# Pairing with a strand edge: a minibinder for HypA

A strand at the edge of a β-sheet offers backbone groups that are already satisfied by water. A binder has to replace that water with well-aligned hydrogen bonds while accommodating the side chains nearby. At this site on the hydrogenase maturation factor HypA, from a Marinimicrobia bacterium, those side chains are mixed: the strand runs beside a helix bearing both oily isoleucines and charged glutamates, and follows a short polar loop. The structures and effects described here come from computer prediction, so real binding may differ.

Target sequence: MHELTIAKNIVEIVEEEVEKIGNVIKVKEIYFKAGALNAVIPESLIFSFDIVKSESKILREAVLKFEEIPIKIKCNNCDYEGILKVPEFFCPECGSTKLDVLYGKEMYVERIIVEEEKDGDKNSQESFGSK

Starting binder, 74 residues: QGKKKREYVRYMFMVEIGGKKYILRFEDEDDAEEFIRRFNQYLLSNSFDDIEDFIKFLFSSEEFEEIEEEFEEQ

The binder's first strand pairs with the target's backbone from M107 to E116. Its second strand faces the target's helix, and its own helix lies over target residues D100 to E106. Each candidate carries one or more replacements in the binder and is compared with the reference, the best design up to that point.

## The binder's helix and the middle of its first strand

The first candidate, F39->D in the binder's helix, leaves the prediction essentially unchanged. The phenylalanine rests against target K105 and E106, whereas aspartate gives up E106 and forms a salt bridge with K105. The charge pair plausibly offsets the lost ring contact. The starting design remains the reference.

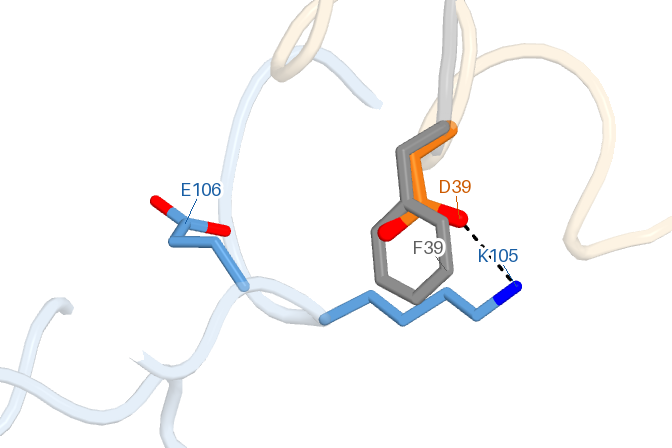
F39->D beside target K105 and E106, with the old side chain in gray, the new one in orange and target residues in blue. Dashes in these pictures mark polar contacts in a single prediction; the description keeps to bonds found in a majority of the models.

M12->V, in the first strand, is neutral in silico and is not kept. Methionine touches target I13, E17 and V109. The shorter valine no longer lies against V109 but keeps the backbone hydrogen bond to it, and binder Y11 gains backbone bonds to target V109 and E110. Reach appears to be traded for strand pairing.

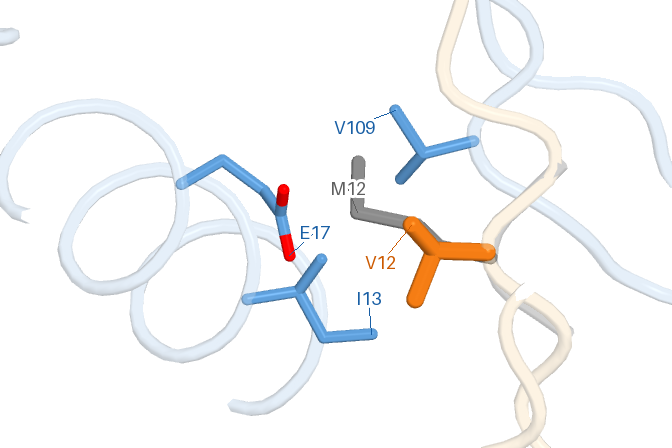
M12->V with target I13, E17 and V109.

N40->D, in the helix, is predicted to destabilize the complex. Asparagine nestles among target V101, L102, Y103 and K105, hydrogen bonding to the backbone of L102 and K105 and also to E106. Aspartate merely grazes Y103. It has nearly the same shape, but is negatively charged and lacks the amide NH2, which suggests that this spot needs a hydrogen bond donor.

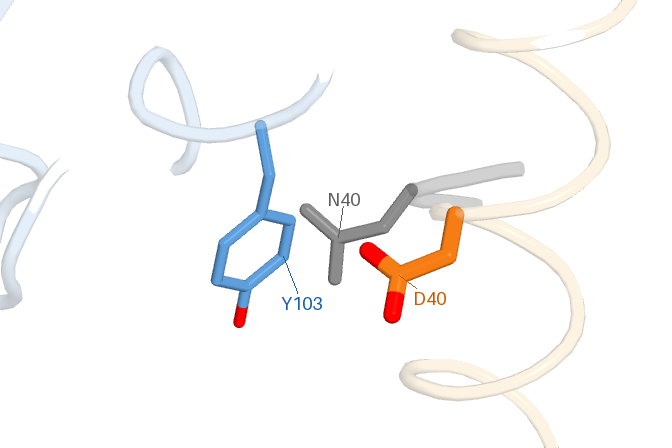
N40->D near target Y103, with the old binder superimposed on the new pose.

Together, R10->E, I23->A and N40->Q give a large predicted loss. The model finds no reliable placement for the binder, so only the old contacts can guide us. R10, in the first strand, forms a salt bridge with target E17, which glutamate would repel. I23, in the second strand, covers target I13, which alanine may not reach, and glutamine lengthens the amide at position 40. Any of these could be responsible.

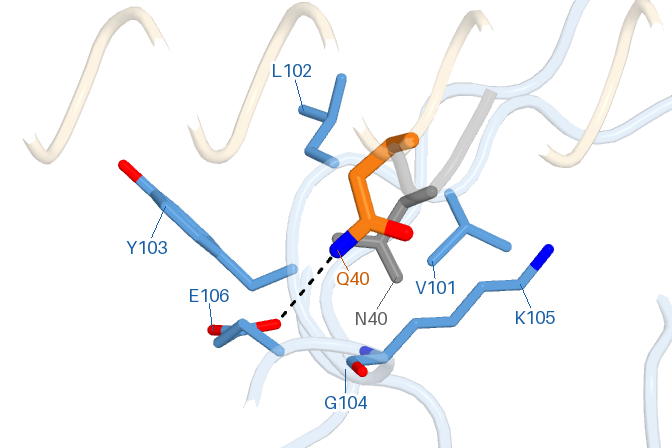
N40->Q with target residues V101 to E106.

The candidate with Q1->K, Y8->E and M14->F also underperforms badly in silico, and its pose is uncertain. Q1, at the binder's tip, has no lasting contact to lose. In the first strand, Y8 lies against target I21 and V114 and hydrogen bonds to E116, so glutamate would bring charge to an oily patch beside another acid. M14 fits among target N9, I10, I13 and F32, where a rigid ring might be awkward. The effects cannot be separated.

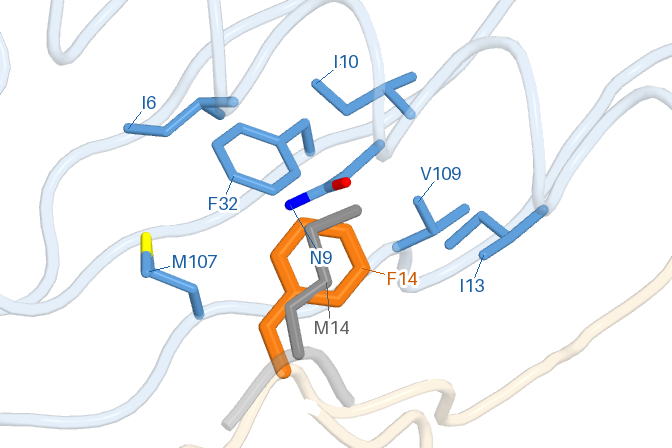
M14->F among target I6, N9, I10, I13, F32, M107 and V109.

## The paired strand and the flanking glutamates

G2->S, in the binder's opening loop, brings neither predicted gain nor loss. Glycine only brushes target E116 to K118, while serine makes a backbone hydrogen bond with K118. The Y11 backbone bonds appear again too. Additional contacts need not improve a design, and this replacement is set aside.

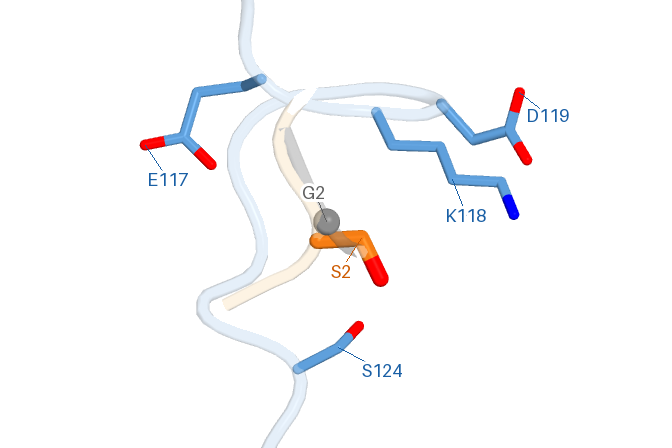
G2->S near target E117, K118, D119 and S124.

M12->I outperforms the reference in silico. Like valine, isoleucine sits against target I13 and E17 and keeps the backbone bond to V109 without methionine's side-chain contact there, while binder Y11 pairs with target V109 and E110. The contacts therefore do not explain why the two differ. Both have the β-branching that suits strands, and isoleucine's extra carbon may fill the space against the target's helix better. This candidate becomes the reference.

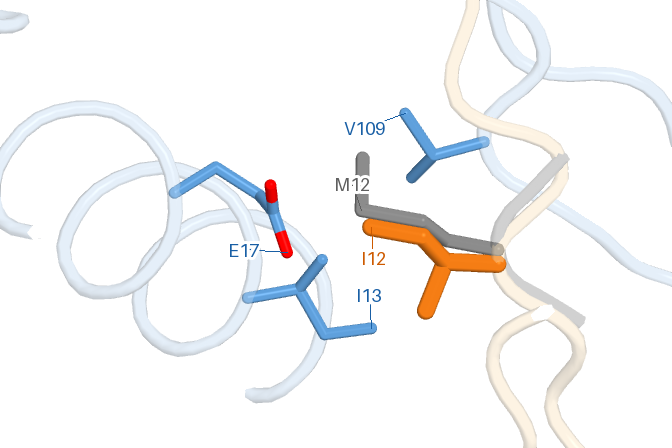
M12->I with target I13, E17 and V109.

Combining Y11->N, R25->S and F39->L makes no appreciable difference to the prediction. Asparagine preserves the backbone bonds of position 11 and its contact with target Y108. In the second strand, serine abandons the salt bridges from R25 to target E16 and E17, but also removes a positive charge from beside target K20. Leucine at 39 retains target E106 and loses K105. Gains and losses may cancel, and none of these replacements is kept.

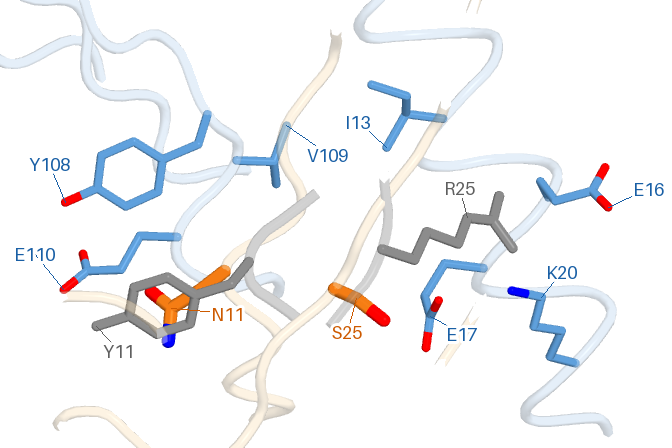
Y11->N and R25->S with target I13, E16, E17, K20, Y108, V109 and E110.

On its own, R25->N is expected to hurt. The salt bridges to target E16 and E17 give way to a hydrogen bond with E17. A long cation seems better suited to these acids than a short amide, although the preceding candidate lost the same bridges without a net cost. Either its other replacements compensated, or asparagine has a drawback that serine lacks.

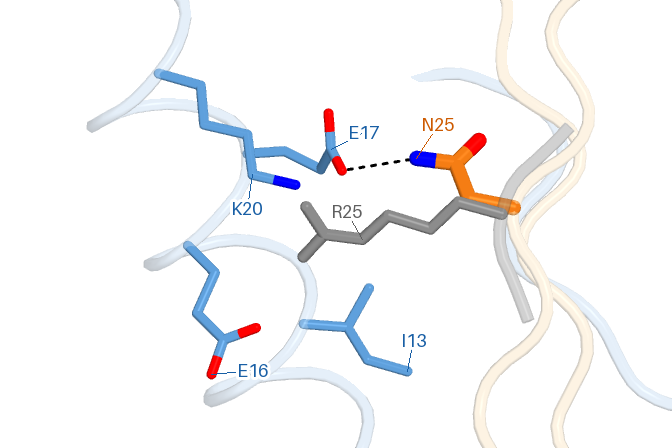
R25->N facing target I13, E16, E17 and K20.

## The target's loop and the strand's outer end

N40->W is predicted to destabilize the complex severely, and no dependable pose emerges. In the current reference, this asparagine hydrogen bonds to the backbone of target L102, G104 and K105, as well as to E106. A bulky indole probably cannot fit into a turn that the small amide approaches so closely.

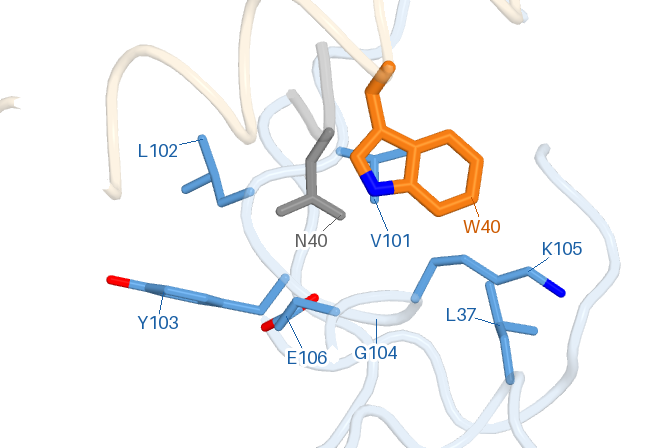
N40->W with target L37 and V101 to E106.

R6->H, early in the first strand, is a predicted loss. Histidine keeps the backbone bond to target V114 and still lies against E116, but the salt bridge to E116 becomes an ordinary hydrogen bond. Since histidine is mostly uncharged at neutral pH, the missing positive charge is a reasonable explanation. Binder M14 also loses touch with target I10.

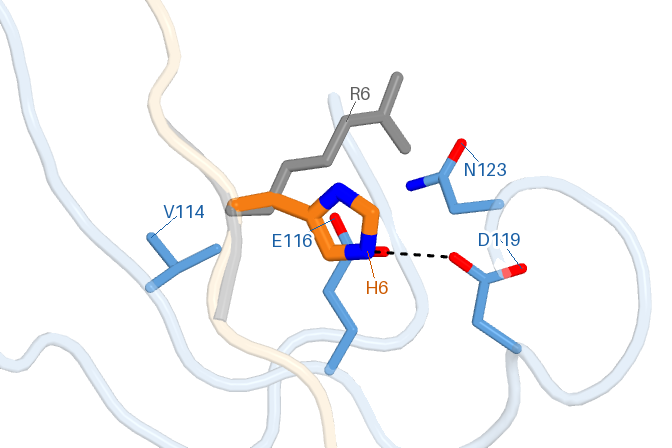
R6->H near target V114, E116, D119 and N123.

N40->D, now in the design containing I12, underperforms once more in silico. This time aspartate stays near the loop and hydrogen bonds to the backbone of target G104 and K105. However, it loses the contacts with V101 to Y103, and the hydrogen bond to E106 turns into a close approach of like charges. The modelled details differ between the two aspartate candidates, but both argue for a neutral donor.

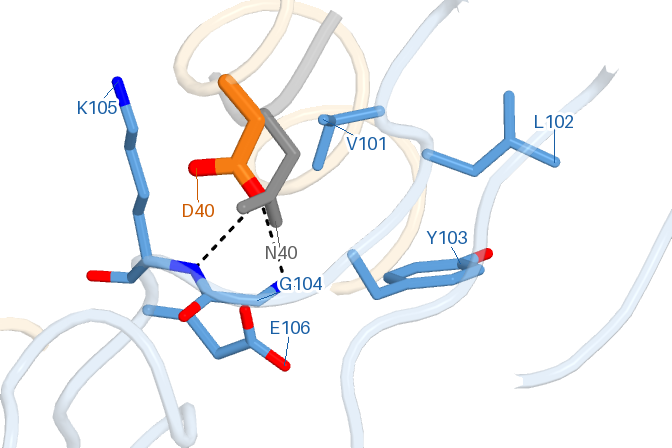
N40->D with target residues V101 to E106.

## The rim of the interface

K4->N, K21->N and A32->L together yield a large predicted gain. At the start of the first strand, N4 keeps the lysine's backbone bond to target E116 and its contact with K118, while removing a positive charge near that target lysine. In the second strand, K21 scarcely reaches target T5, whereas N21 touches and hydrogen bonds to target N9. In the helix, L32 reaches target Y108, which alanine does not.

An amide partner and a new hydrophobic contact both make chemical sense, but no replacement can be credited individually. The Y11 backbone bonds disappear here, so they are evidently not required for a favorable prediction. All three replacements pass into the new reference.

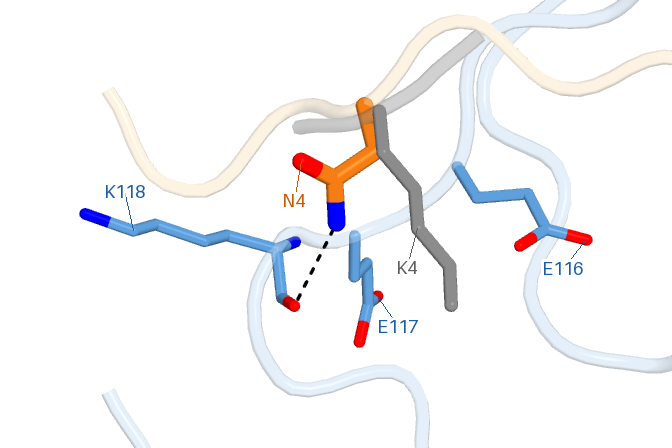
K4->N with target E116, E117 and K118.

G2->N is expected to hurt. In this reference, glycine makes a backbone bond with target K118, while asparagine has no persistent contact, and neighboring binder K3 loses target I25. Serine was tolerated in the starting design, so glycine may not be essential. The larger amide perhaps disturbs how the tip lies on the target.

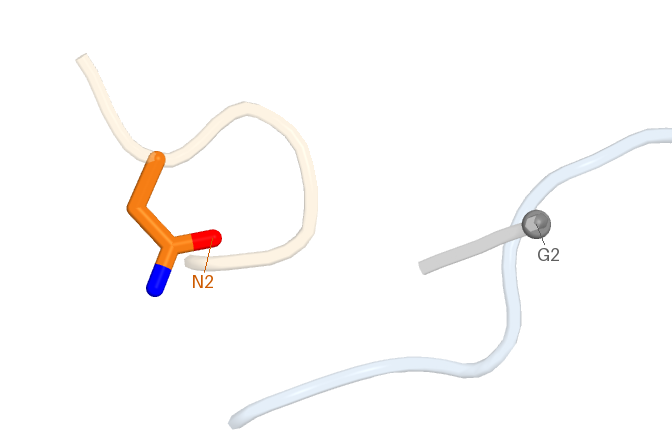
G2->N, with the old binder superimposed on the new pose and no target residue close enough to draw.

With G2->N, R10->L and N40->H combined, the candidate underperforms by a wide margin in silico. The pose shifts: L10 leaves the arginine's partner, target E17, for I21 and V114, and its backbone pairs with target I112 instead of E110. Binder R6 takes over the backbone bond to target E116 from N4, so the strand has slipped out of its old register. N2 has no stable partner, and H40 retains only target Y103. This candidate alone cannot show what drives the slip.

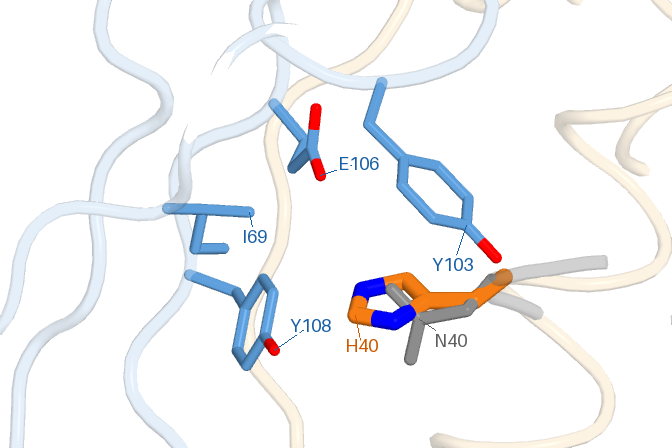
N40->H with target I69, Y103, E106 and Y108, the old binder superimposed on the new pose.

## Against the target's helix and along the strand to its loop

N21->G, I23->L and Q74->E amount to a predicted loss. Glycine gives up the hydrogen bond to target N9 and hardly meets that residue, while leucine maintains the contact with target I13. At the binder's C-terminus, glutamine touches target E12, but glutamate does not stay there, possibly through repulsion. Both lost contacts are plausible contributors, though neither is isolated.

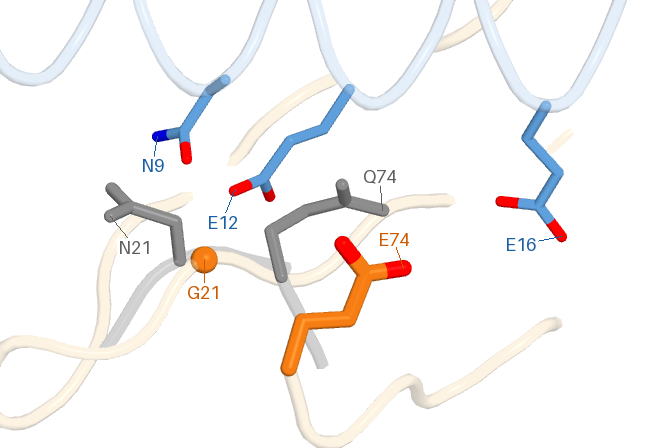
Q74->E and N21->G near target N9, E12 and E16, with the old binder superimposed on the new pose.

R10->L by itself performs on a par with the reference in silico and is not adopted. Leucine loses the salt bridge but lies against target E17 and I112, and the backbone bond to E110 survives. Nonpolar contact apparently can substitute for this charge pair. The leucine alone is therefore not enough to cause the earlier slip in register.

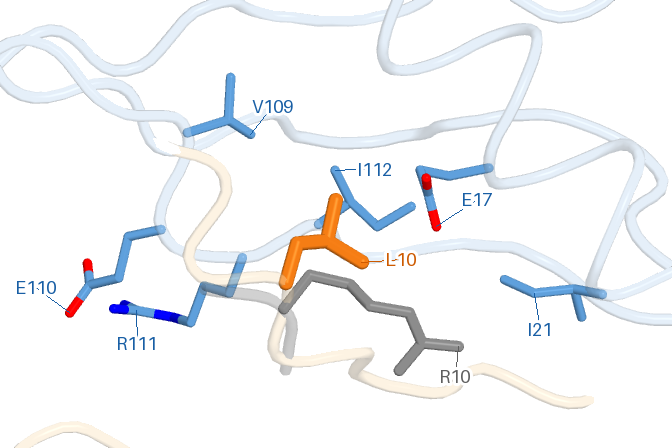
R10->L with target E17, I21 and V109 to I112.

The set R6->N, L32->N and E72->Q is predicted to destabilize the complex strongly. N6 keeps the backbone bond to target V114 but has no salt bridge to E116, and N32 loses target Y108. In the third strand, Q72 exchanges a salt bridge with target K20 and an unfavorable approach to E16 for a hydrogen bond with E16. Binder G2 and N4 also lose their backbone bonds, as though the strand's end were peeling away. The result agrees with R6->H, but the blame may be shared.

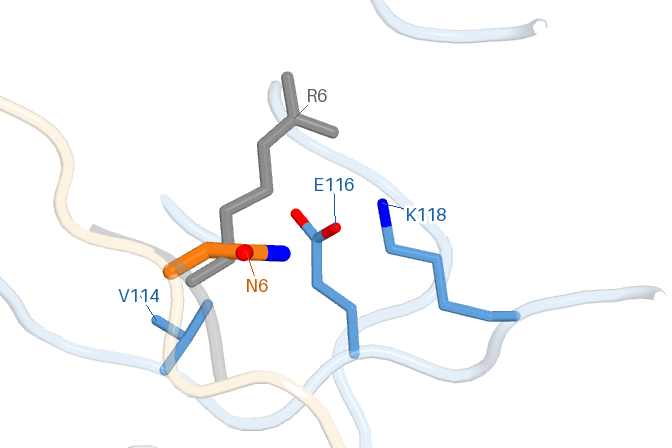
R6->N with target V114, E116 and K118.

N40->H alone is a large predicted loss. Histidine touches target V101, L102, Y103, K105 and E106 and still hydrogen bonds to the loop's backbone, so the contacts only partly explain the size of the effect. The hydrogen bond to E106 is gone, and binder Q41 and L44 lose target D100 and V101, respectively. The ring may wedge the helix away. This replacement could also account for much of the loss when it accompanied G2->N and R10->L.

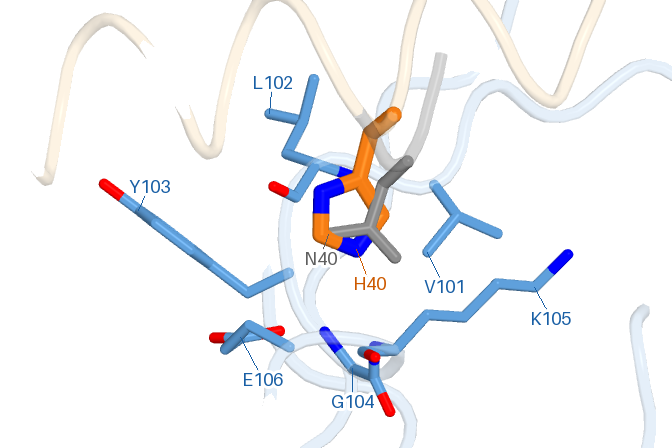
N40->H with target residues V101 to E106.

## What this site asks of a binder

The best design carries M12->I, K4->N, K21->N and A32->L. It far outperforms the starting binder in silico, and its interface is modelled with confidence.

Final sequence: QGKNKREYVRYIFMVEIGGKNYILRFEDEDDLEEFIRRFNQYLLSNSFDDIEDFIKFLFSSEEFEEIEEEFEEQ

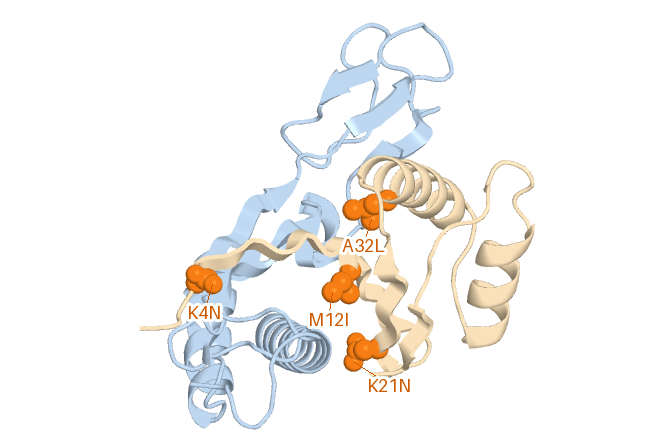
The final complex, with the target in pale blue, the binder in pale orange and side chains that differ from the start as orange spheres.

The predictions favor a strand held in register along target M107 to K118, with nonpolar side chains facing the target's helix. Isoleucine is preferred at binder position 12, against target I13. Y8 and M14 cover further hydrophobic patches, although neither is tested alone. On the rim, the favored combination is N4, an amide at 21 facing target N9, and leucine at 32 against target Y108.

The clearest preference is for asparagine at binder position 40, a small, neutral donor for the target's loop and E106. Acids and rings there are expected to hurt.

Charge matters unevenly in the model. Arginine is favored over histidine at binder position 6, opposite target E116, and over asparagine at 25, opposite E16 and E17, whereas position 10 accepts leucine and 39 accepts aspartate. The predictions also argue against asparagine at position 2, and against combinations that loosen the strand's end or shift its register.